A phenylalanine on a β-strand, its backbone open to hydrogen bonding, marks this site on an alphaproteobacterial stress responsive protein. Beside it runs a helix with an alanine patch flanked by acidic residues. All structures and binding outcomes here were predicted by a model, not measured.

Target sequence: MIRHIVLIKFKSDTSEQTIQTLFDRLAALGEQLPGMRDFDASPSLSPEGLEQGFKHGICIDFVDEAARDTYLELPAHKALGGELVGLADGGINGLVVVDLKLG

Starting 84-residue minibinder: NEVLTEAEAEELRRRLRRLFEEGGLSNFEKVRIIFAVLRRYGLQALRFLRRNHPDDPFVQAFVTRARAVAEVLGLFTEEELAEQ

A model of the two together, with the target as the first chain:
Amino acid sequence: MIRHIVLIKFKSDTSEQTIQTLFDRLAALGEQLPGMRDFDASPSLSPEGLEQGFKHGICIDFVDEAARDTYLELPAHKALGGELVGLADGGINGLVVVDLKLG
Amino acid sequence: NEVLTEAEAEELRRRLRRLFEEGGLSNFEKVRIIFAVLRRYGLQALRFLRRNHPDDPFVQAFVTRARAVAEVLGLFTEEELAEQ
């Protein structure tokens, strides 16, 4: 199983409604992908003061790397990814992306 | 799409509020519920909620989220979505 993690530093004027709607759209693509097991996204709840401005996170569990690759290549995902980058402070520099092997 | 009576629509509203506010659902589970509502009732549930509960913050948020889900999944035309 692959755990896909995205930490986002949104521009300061980005409303929570805009962020939630973007997360809903990304989650909805799972209806087109049987290999997506779960999708969670929220503001960070960390009390440690170590967010470095990355105050939102997305966590997606895929059955395997092929499912993760299929999701990333969906045209709708590419469009939504571009929208995400446009809302991020510093564009791609407002994103941290890591994939973990689970199990 | 099933026809939704006013009584059924009010019960749906109460049930959705309870699930979304009290149910401990993940984002994925909430989106799946939104999709199920849209698949079963089309846009008539959203029309009812906006018409009868326009100032309810839960309704405002739910309708906004449901439109986003419908749009990305291509469930309705832009004209149909604009009519809500």
């Amino acid at each position: 199983m692959i755990r896909h993690i995205v930490l986002i530093k949104f521009k300061s004027d980005t409303s929570e409604q805009t962020i939630q709607t973007l997360f809903d759209r990304l989650a909805a693509l799972g209806e087109q992908l049987p290999g997506m097991r779960d999708f969670d996204a929220s503001p960070s709840l960390s009390p440690e003061g170590l967010e470095q401005g990355f105050k939102h996170g997305i966590c997606i569990d895929f059955v395997d790397e092929a499912a993760r690759d299929t999701y990333l290549e969906l045209p709708a995902h590419k469009a939504l990814g571009g929208e995400l980058v446009g809302l991020a402070d510093g564009g791609i520099n407002g994103l941290v992306v890591v994939d973990l092997k689970l199990g | 799409n099933e026809v939704l009576t006013e009584a059924e629509a009010e019960e749906l509203r109460r049930r959705l509020r309870r699930l979304f506010e009290e149910g401990g659902l993940s984002n994925f589970e909430k989106v799946r519920i939104i999709f199920a509502v849209l698949r079963r009732y089309g846009l008539q549930a959203l029309r009812f909620l906006r018409r009868n509960h326009p100032d309810d913050p839960f309704v405002q948020a739910f309708v906004t989220r449901a439109r986003a889900v419908a749009e990305v999944l291509g469930l309705f035309t832009e004209e149909e979505l604009a009519e809500q």

On binder helix 2, Phe28 paired its backbone with that phenylalanine, target Phe39, while Arg32 formed a salt bridge with target Glu31. Binder helix 4 lay along the target helix, with Arg65 bridging to target Asp24. Each trial began from the best design so far, and its changes were carried forward only if it ranked higher.

In trial 1, R65T+V69W+E71Y was predicted to fall below the starting design, with no reliable pose. Threonine could not replace the salt bridge to target Asp24, and tryptophan may have been too bulky against target Ala28. Binder Glu71 had only grazed target Arg25.

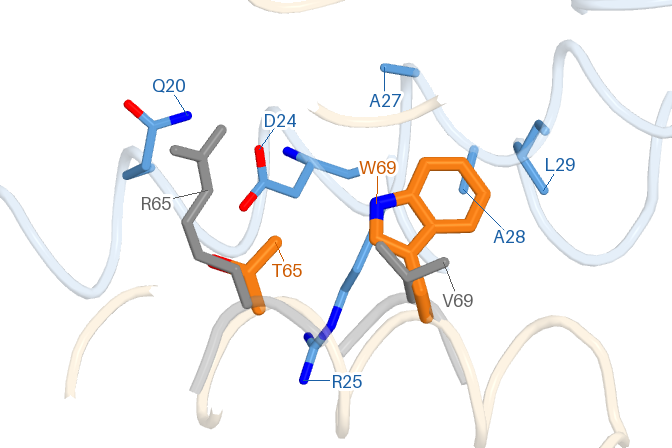
V69W and R65T overlaid on the earlier pose near target Asp24 and Ala28, with old side chains gray, new ones orange and target residues blue. The close-ups each come from a single predicted structure, whose polar contacts are dashed; the discussion ignores those that don't recur across predictions.

After R65M+V72M in trial 2, the binder was expected to hold on more loosely, and its placement was uncertain. Methionine kept much of binder Arg65's length but not its charge, while the second change lengthened a side chain already touching target Arg25.

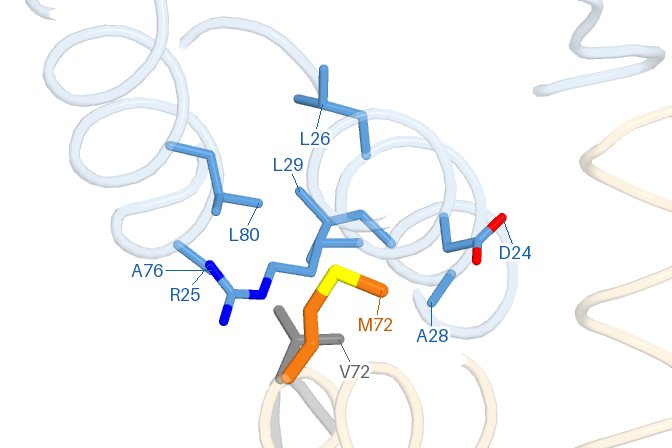
V72M overlaid on the earlier pose near target Arg25, Ala28 and Leu29.

The modelled interface after N27R+F28I+A68R, trial 3, was less stable, and no clear pose emerged. Binder Phe28 had nestled between target Gly30 and the stretch from Met36 to Phe39, a space isoleucine probably filled poorly. The arginines replaced small residues against target Ala41 and Thr21.

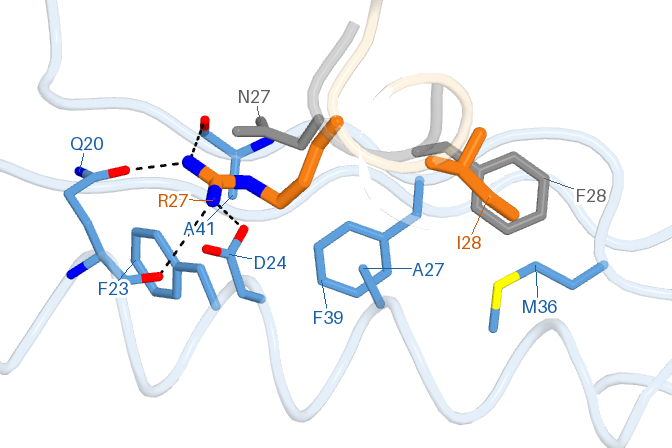
N27R and F28I beside target Met36, Phe39 and Ala41.

Prediction placed trial 4, F28M+R65Q, below the start. The binder gave up both its ring against the target strand and its charge opposite target Asp24, and either loss could explain why it found no definite position.

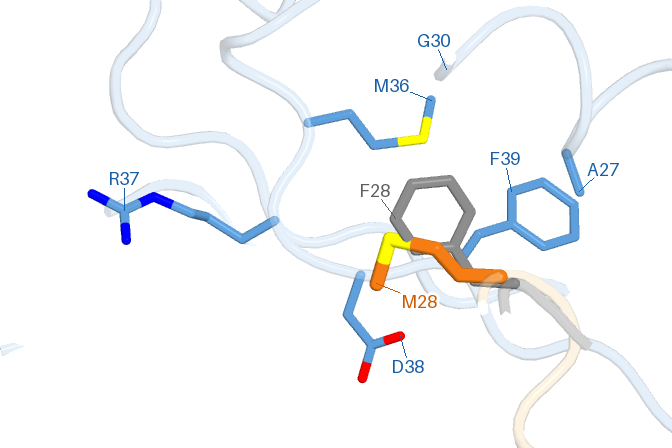
F28M overlaid on the earlier pose near target Gly30, Met36 and Phe39.

With A61N+L73F in trial 5, the binder was predicted to hold on far more tightly, and both changes were kept. Binder Phe73 touched target Ala28, Glu31 and Gln32, just as leucine had, and position 61 made no steady contact before or after. Elsewhere, binder Ser26 and Asn27 gained packing against target Asp40, and Phe28 against target Ala27, while binder Phe35 and Val69 eased off the target helix. The binder may have settled differently, but the contacts do not fully explain so large a gain.

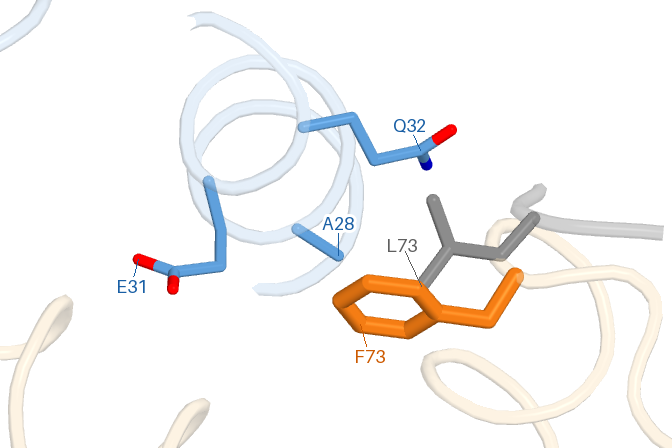
L73F beside target Ala28, Glu31 and Gln32.

Trial 6, R32M+R65H, left the computed interface far less stable than in the new best design, with no trustworthy pose. The likely cost was the pair of salt bridges to target Glu31 and Asp24, since methionine is neutral and histidine mostly so.

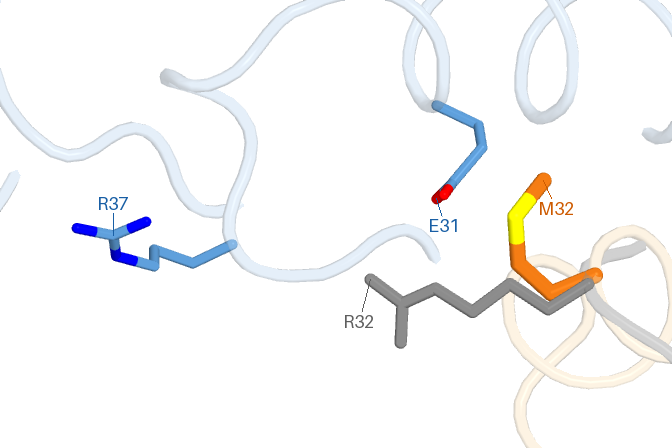
R32M overlaid on the earlier pose near target Glu31 and Arg37.

F28N+A68M, trial 7, was predicted to rank far below the best design so far and could not be placed reliably. A small polar amide is a poor substitute for a ring packed against target Met36, and methionine may have crowded target Arg25.

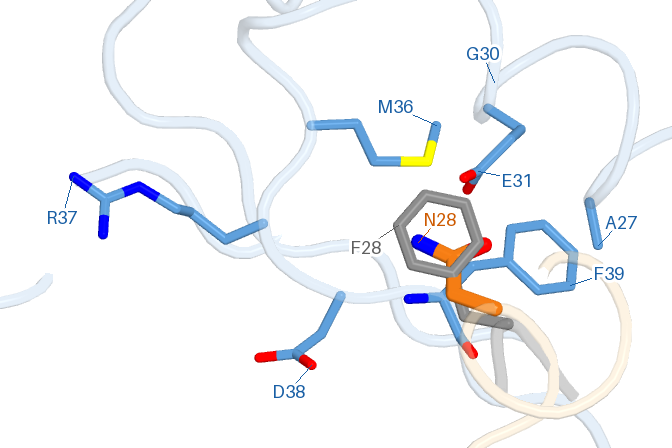
F28N among target Gly30, Met36 and Phe39.

After V31A+F73T in trial 8, the expected grip was far looser and the pose unresolved. Both binder positions had covered target Ala28, so shrinking them together probably stripped nonpolar packing from the alanine patch.

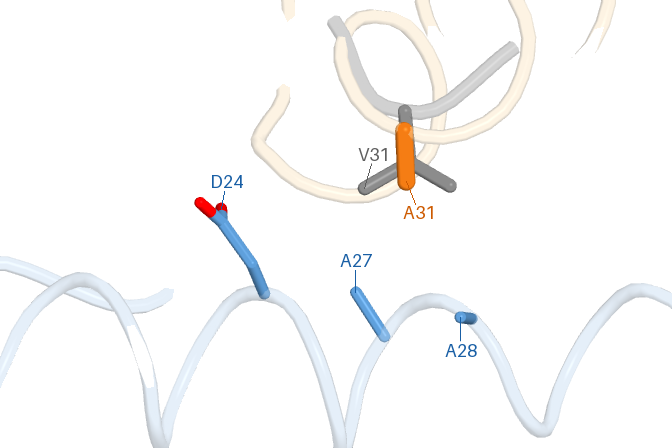
V31A facing target Asp24, Ala27 and Ala28.

The interface in trial 9, F28H+R32N+T64I, was modelled as less stable. Binder His28 kept the backbone bond to target Phe39 but lost packing against Ala27, Gly30 and Arg37. Both it and binder Asn32 hydrogen-bonded to target Glu31, apparently a poor exchange for the larger ring and the salt bridge. Binder Ile64 touched target Gln17 as threonine had.

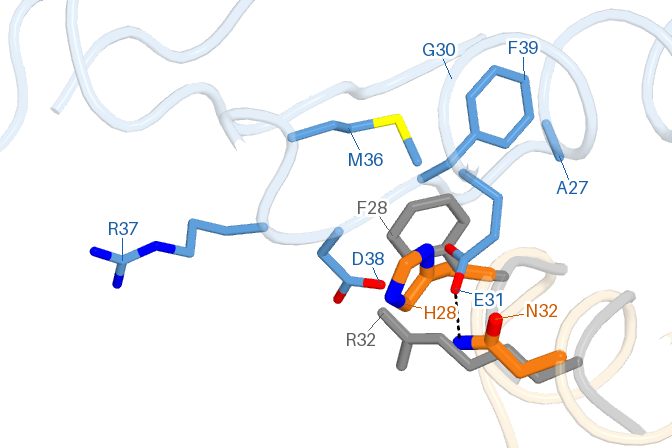
F28H and R32N near target Glu31, Met36 and Phe39.

The prediction for trial 10, F28P+N61G+R65M, fell far below the best design so far and gave no dependable pose. Proline lacks an amide hydrogen, which probably broke the backbone pairing with target Phe39. The charge facing target Asp24 went too, and glycine may have loosened binder helix 4.

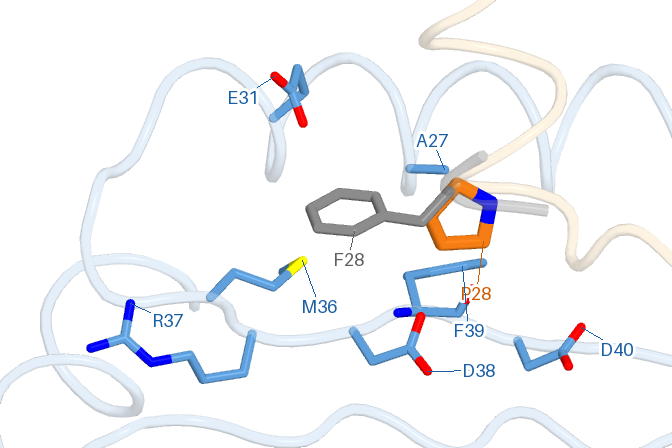
F28P overlaid on the earlier pose near target Asp38, Phe39 and Asp40.

With N27Y+F28I+F73N in trial 11, the binder was computed to hold on more loosely. Its Tyr27 reached target Phe23 and Asp24, and its Asn73 traded packing for hydrogen bonds to target Ala28 and Gln32. However, binder Ile28 missed target Gly30, Met36 and Arg37, and binder Arg32 lost its salt bridge, losses that seemingly outweighed the new contacts.

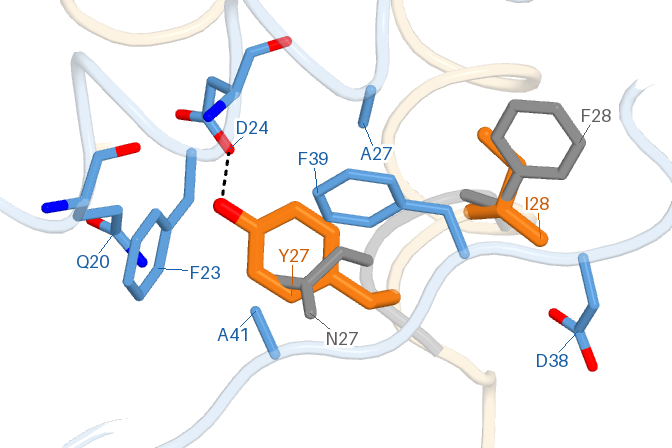
N27Y and F28I near target Phe23, Asp24 and Phe39.

T64D+F73L, trial 12, made the predicted interface less stable. Binder Asp64 only brushed target Gln17, where threonine had packed. Binder Leu73 kept the ring's partners, but binder Asn27 lost packing against target Asp40, and Phe28 against target Ala27 and Glu31. Either change could have been responsible.

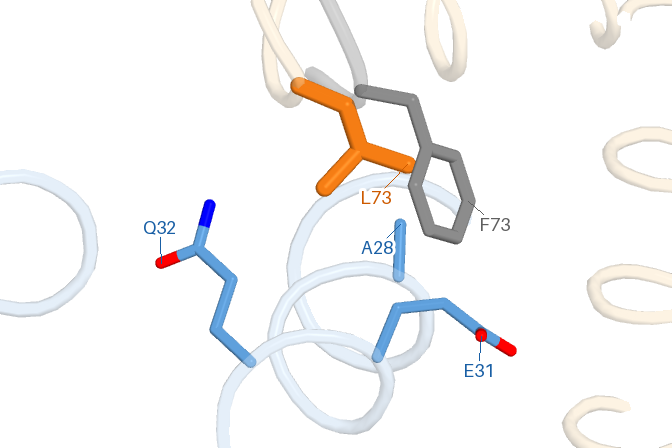
F73L beside target Ala28, Glu31 and Gln32.

Modelling put trial 13, S26H+N61Y+F73H, far below the best design so far, without a settled pose. Binder Ser26 had hydrogen-bonded to target Asp38, a close fit that histidine may have spoiled. The ring over target Ala28 also became more polar, while binder position 61 had no steady contact to lose.

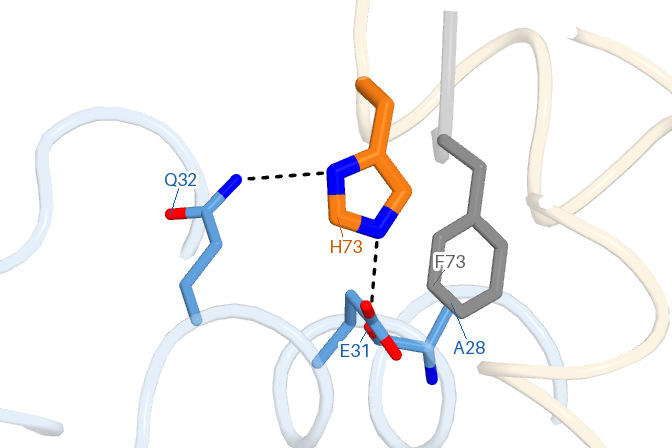
F73H beside target Ala28, Glu31 and Gln32.

After N27T+V69I+F73L in trial 14, the binder was predicted to hold on more tightly, and this became the best design so far. Binder Thr27 kept asparagine's hydrogen bonds to the target strand and added one to Asp40. Binder Ile69 rested against target Asp24 and Ala28, which valine had only skimmed, and Leu73 still covered target Ala28 and Gln32. Since F73L had also appeared in trial 12, the gain more likely came from the other two changes, though neither was tested alone.

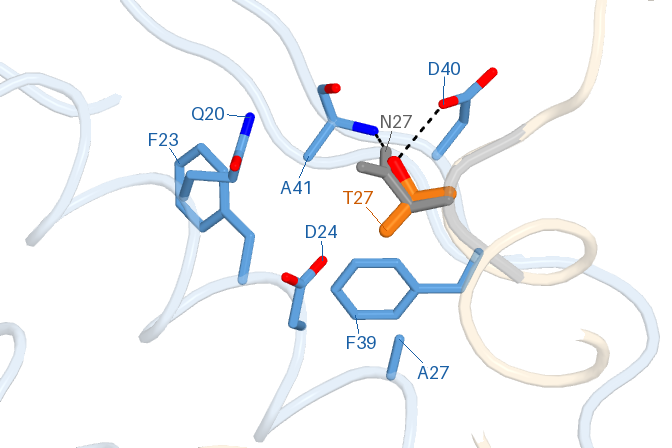
N27T beside target Phe39, Asp40 and Ala41.

Against that design, F28N+R32K+A68I in trial 15 gave a far less stable modelled interface and no convincing pose. Lysine preserved the charge facing target Glu31, so suspicion falls more on the lost ring or the added bulk against target Thr21 and Arg25.

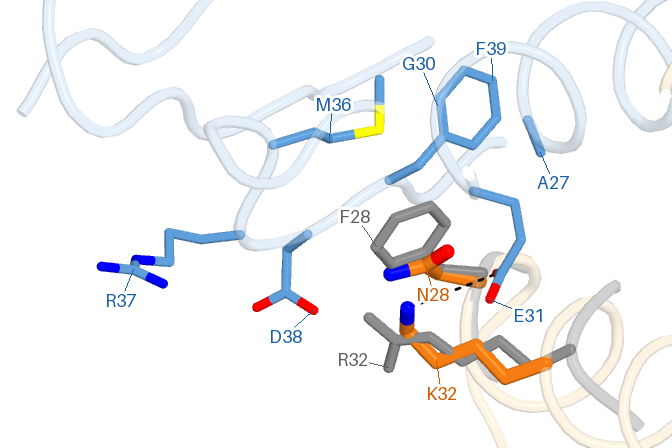
F28N and R32K near target Glu31, Met36 and Phe39.

Trial 16, R32K+N61E+R65Q, was computed to lie far below the best design so far, its position undetermined. Glutamine could not form the salt bridge to target Asp24, lysine shortened the reach to target Glu31, and the extra negative charge may have suited this acidic surface poorly.

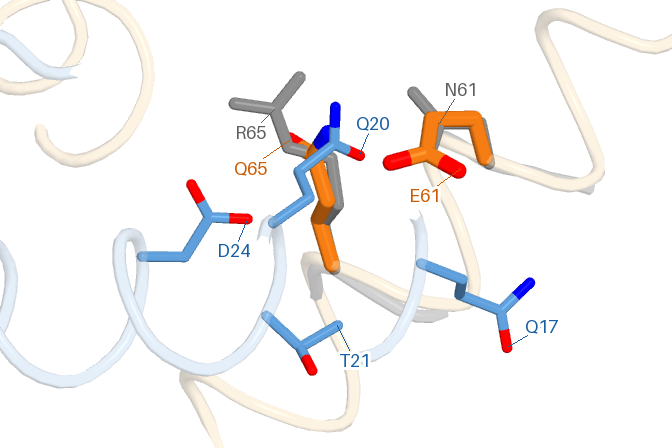
R65Q and N61E overlaid on the earlier pose near target Gln17, Gln20 and Asp24.

With R65H+A68T in trial 17, the predicted hold was far looser, and no firm pose was found even though binder helix 2 was untouched. Histidine probably could not replace arginine against target Gln20 and Asp24, and threonine added a branch where alanine had fitted.

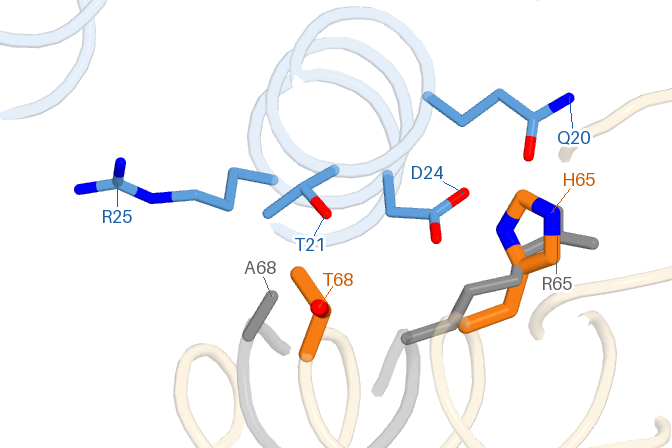
R65H and A68T facing target Gln20, Thr21, Asp24 and Arg25.

The interface after N61Y+A68W+I69Y, trial 18, was expected to be far less stable, and the binding geometry was unclear. Binder Ala68 and Ile69 had sat directly against the target helix, so two large rings there plausibly pushed the helices apart.

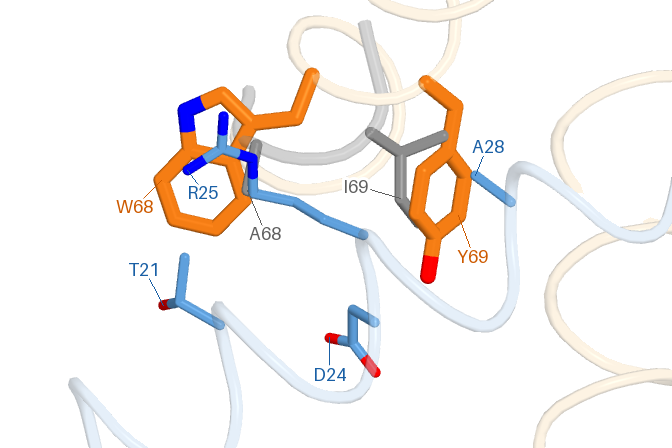
I69Y and A68W facing target Thr21, Asp24, Arg25 and Ala28.

Prediction ranked V31I+N61D+L73V, trial 19, below the best design so far. Binder Ile31 exchanged contact with target Asp24 for Glu31, binder Val73 kept leucine's partners, and Asp61 scarcely reached target Gln17. Binder Thr27 gained a hydrogen bond to target Phe39 but lost those to Asp40, which may account for the decline.

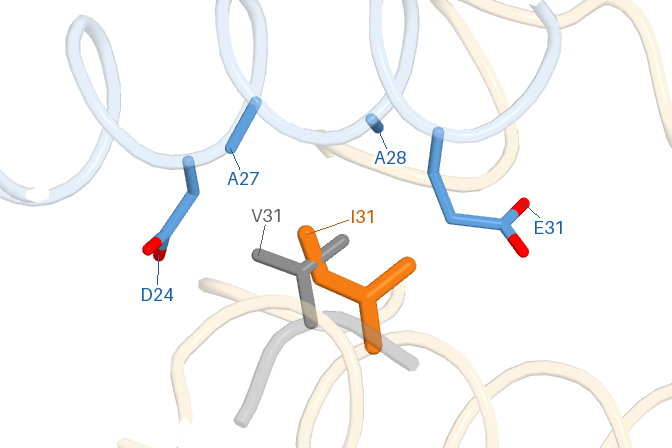
V31I near target Asp24, Ala27, Ala28 and Glu31.

The best design overall came from trial 14. It differed from the start by N27T+A61N+V69I and ranked far above it, with a confidently predicted interface.

Final sequence: NEVLTEAEAEELRRRLRRLFEEGGLSTFEKVRIIFAVLRRYGLQALRFLRRNHPDDPFVQNFVTRARAIAEVLGLFTEEELAEQ

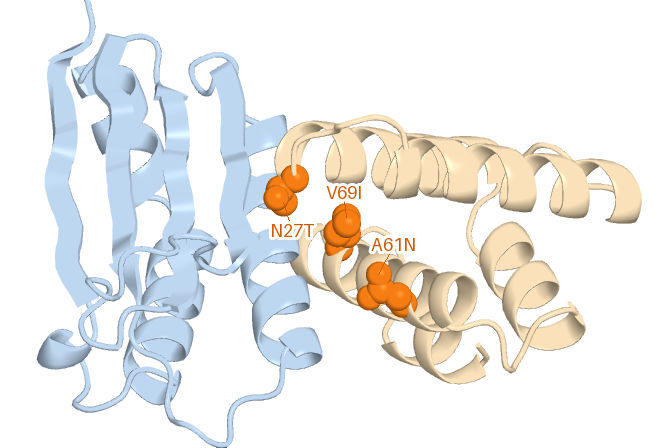
The final complex, with the target pale blue, the binder pale orange and side chains that differ from the start as orange spheres.

Because changes always came in groups, the preference at any one position is an inference. At the target strand, the predictions favored binder Phe28, with its ring between target Gly30 and Met36 and its backbone paired with Phe39, preceded by small hydrogen-bonding residues, Ser26 and Thr27, for target Asp38, Asp40 and Ala41. Along the target helix, they favored binder Arg32 and Arg65 opposite target Glu31 and Asp24, and medium-sized nonpolar side chains at binder positions 31, 69, 72 and 73 around the alanine patch, with phenylalanine also accommodated at 73. They argued against replacing binder Phe28 or either arginine, enlarging Ala68, putting a large ring at 69, or making 73 polar.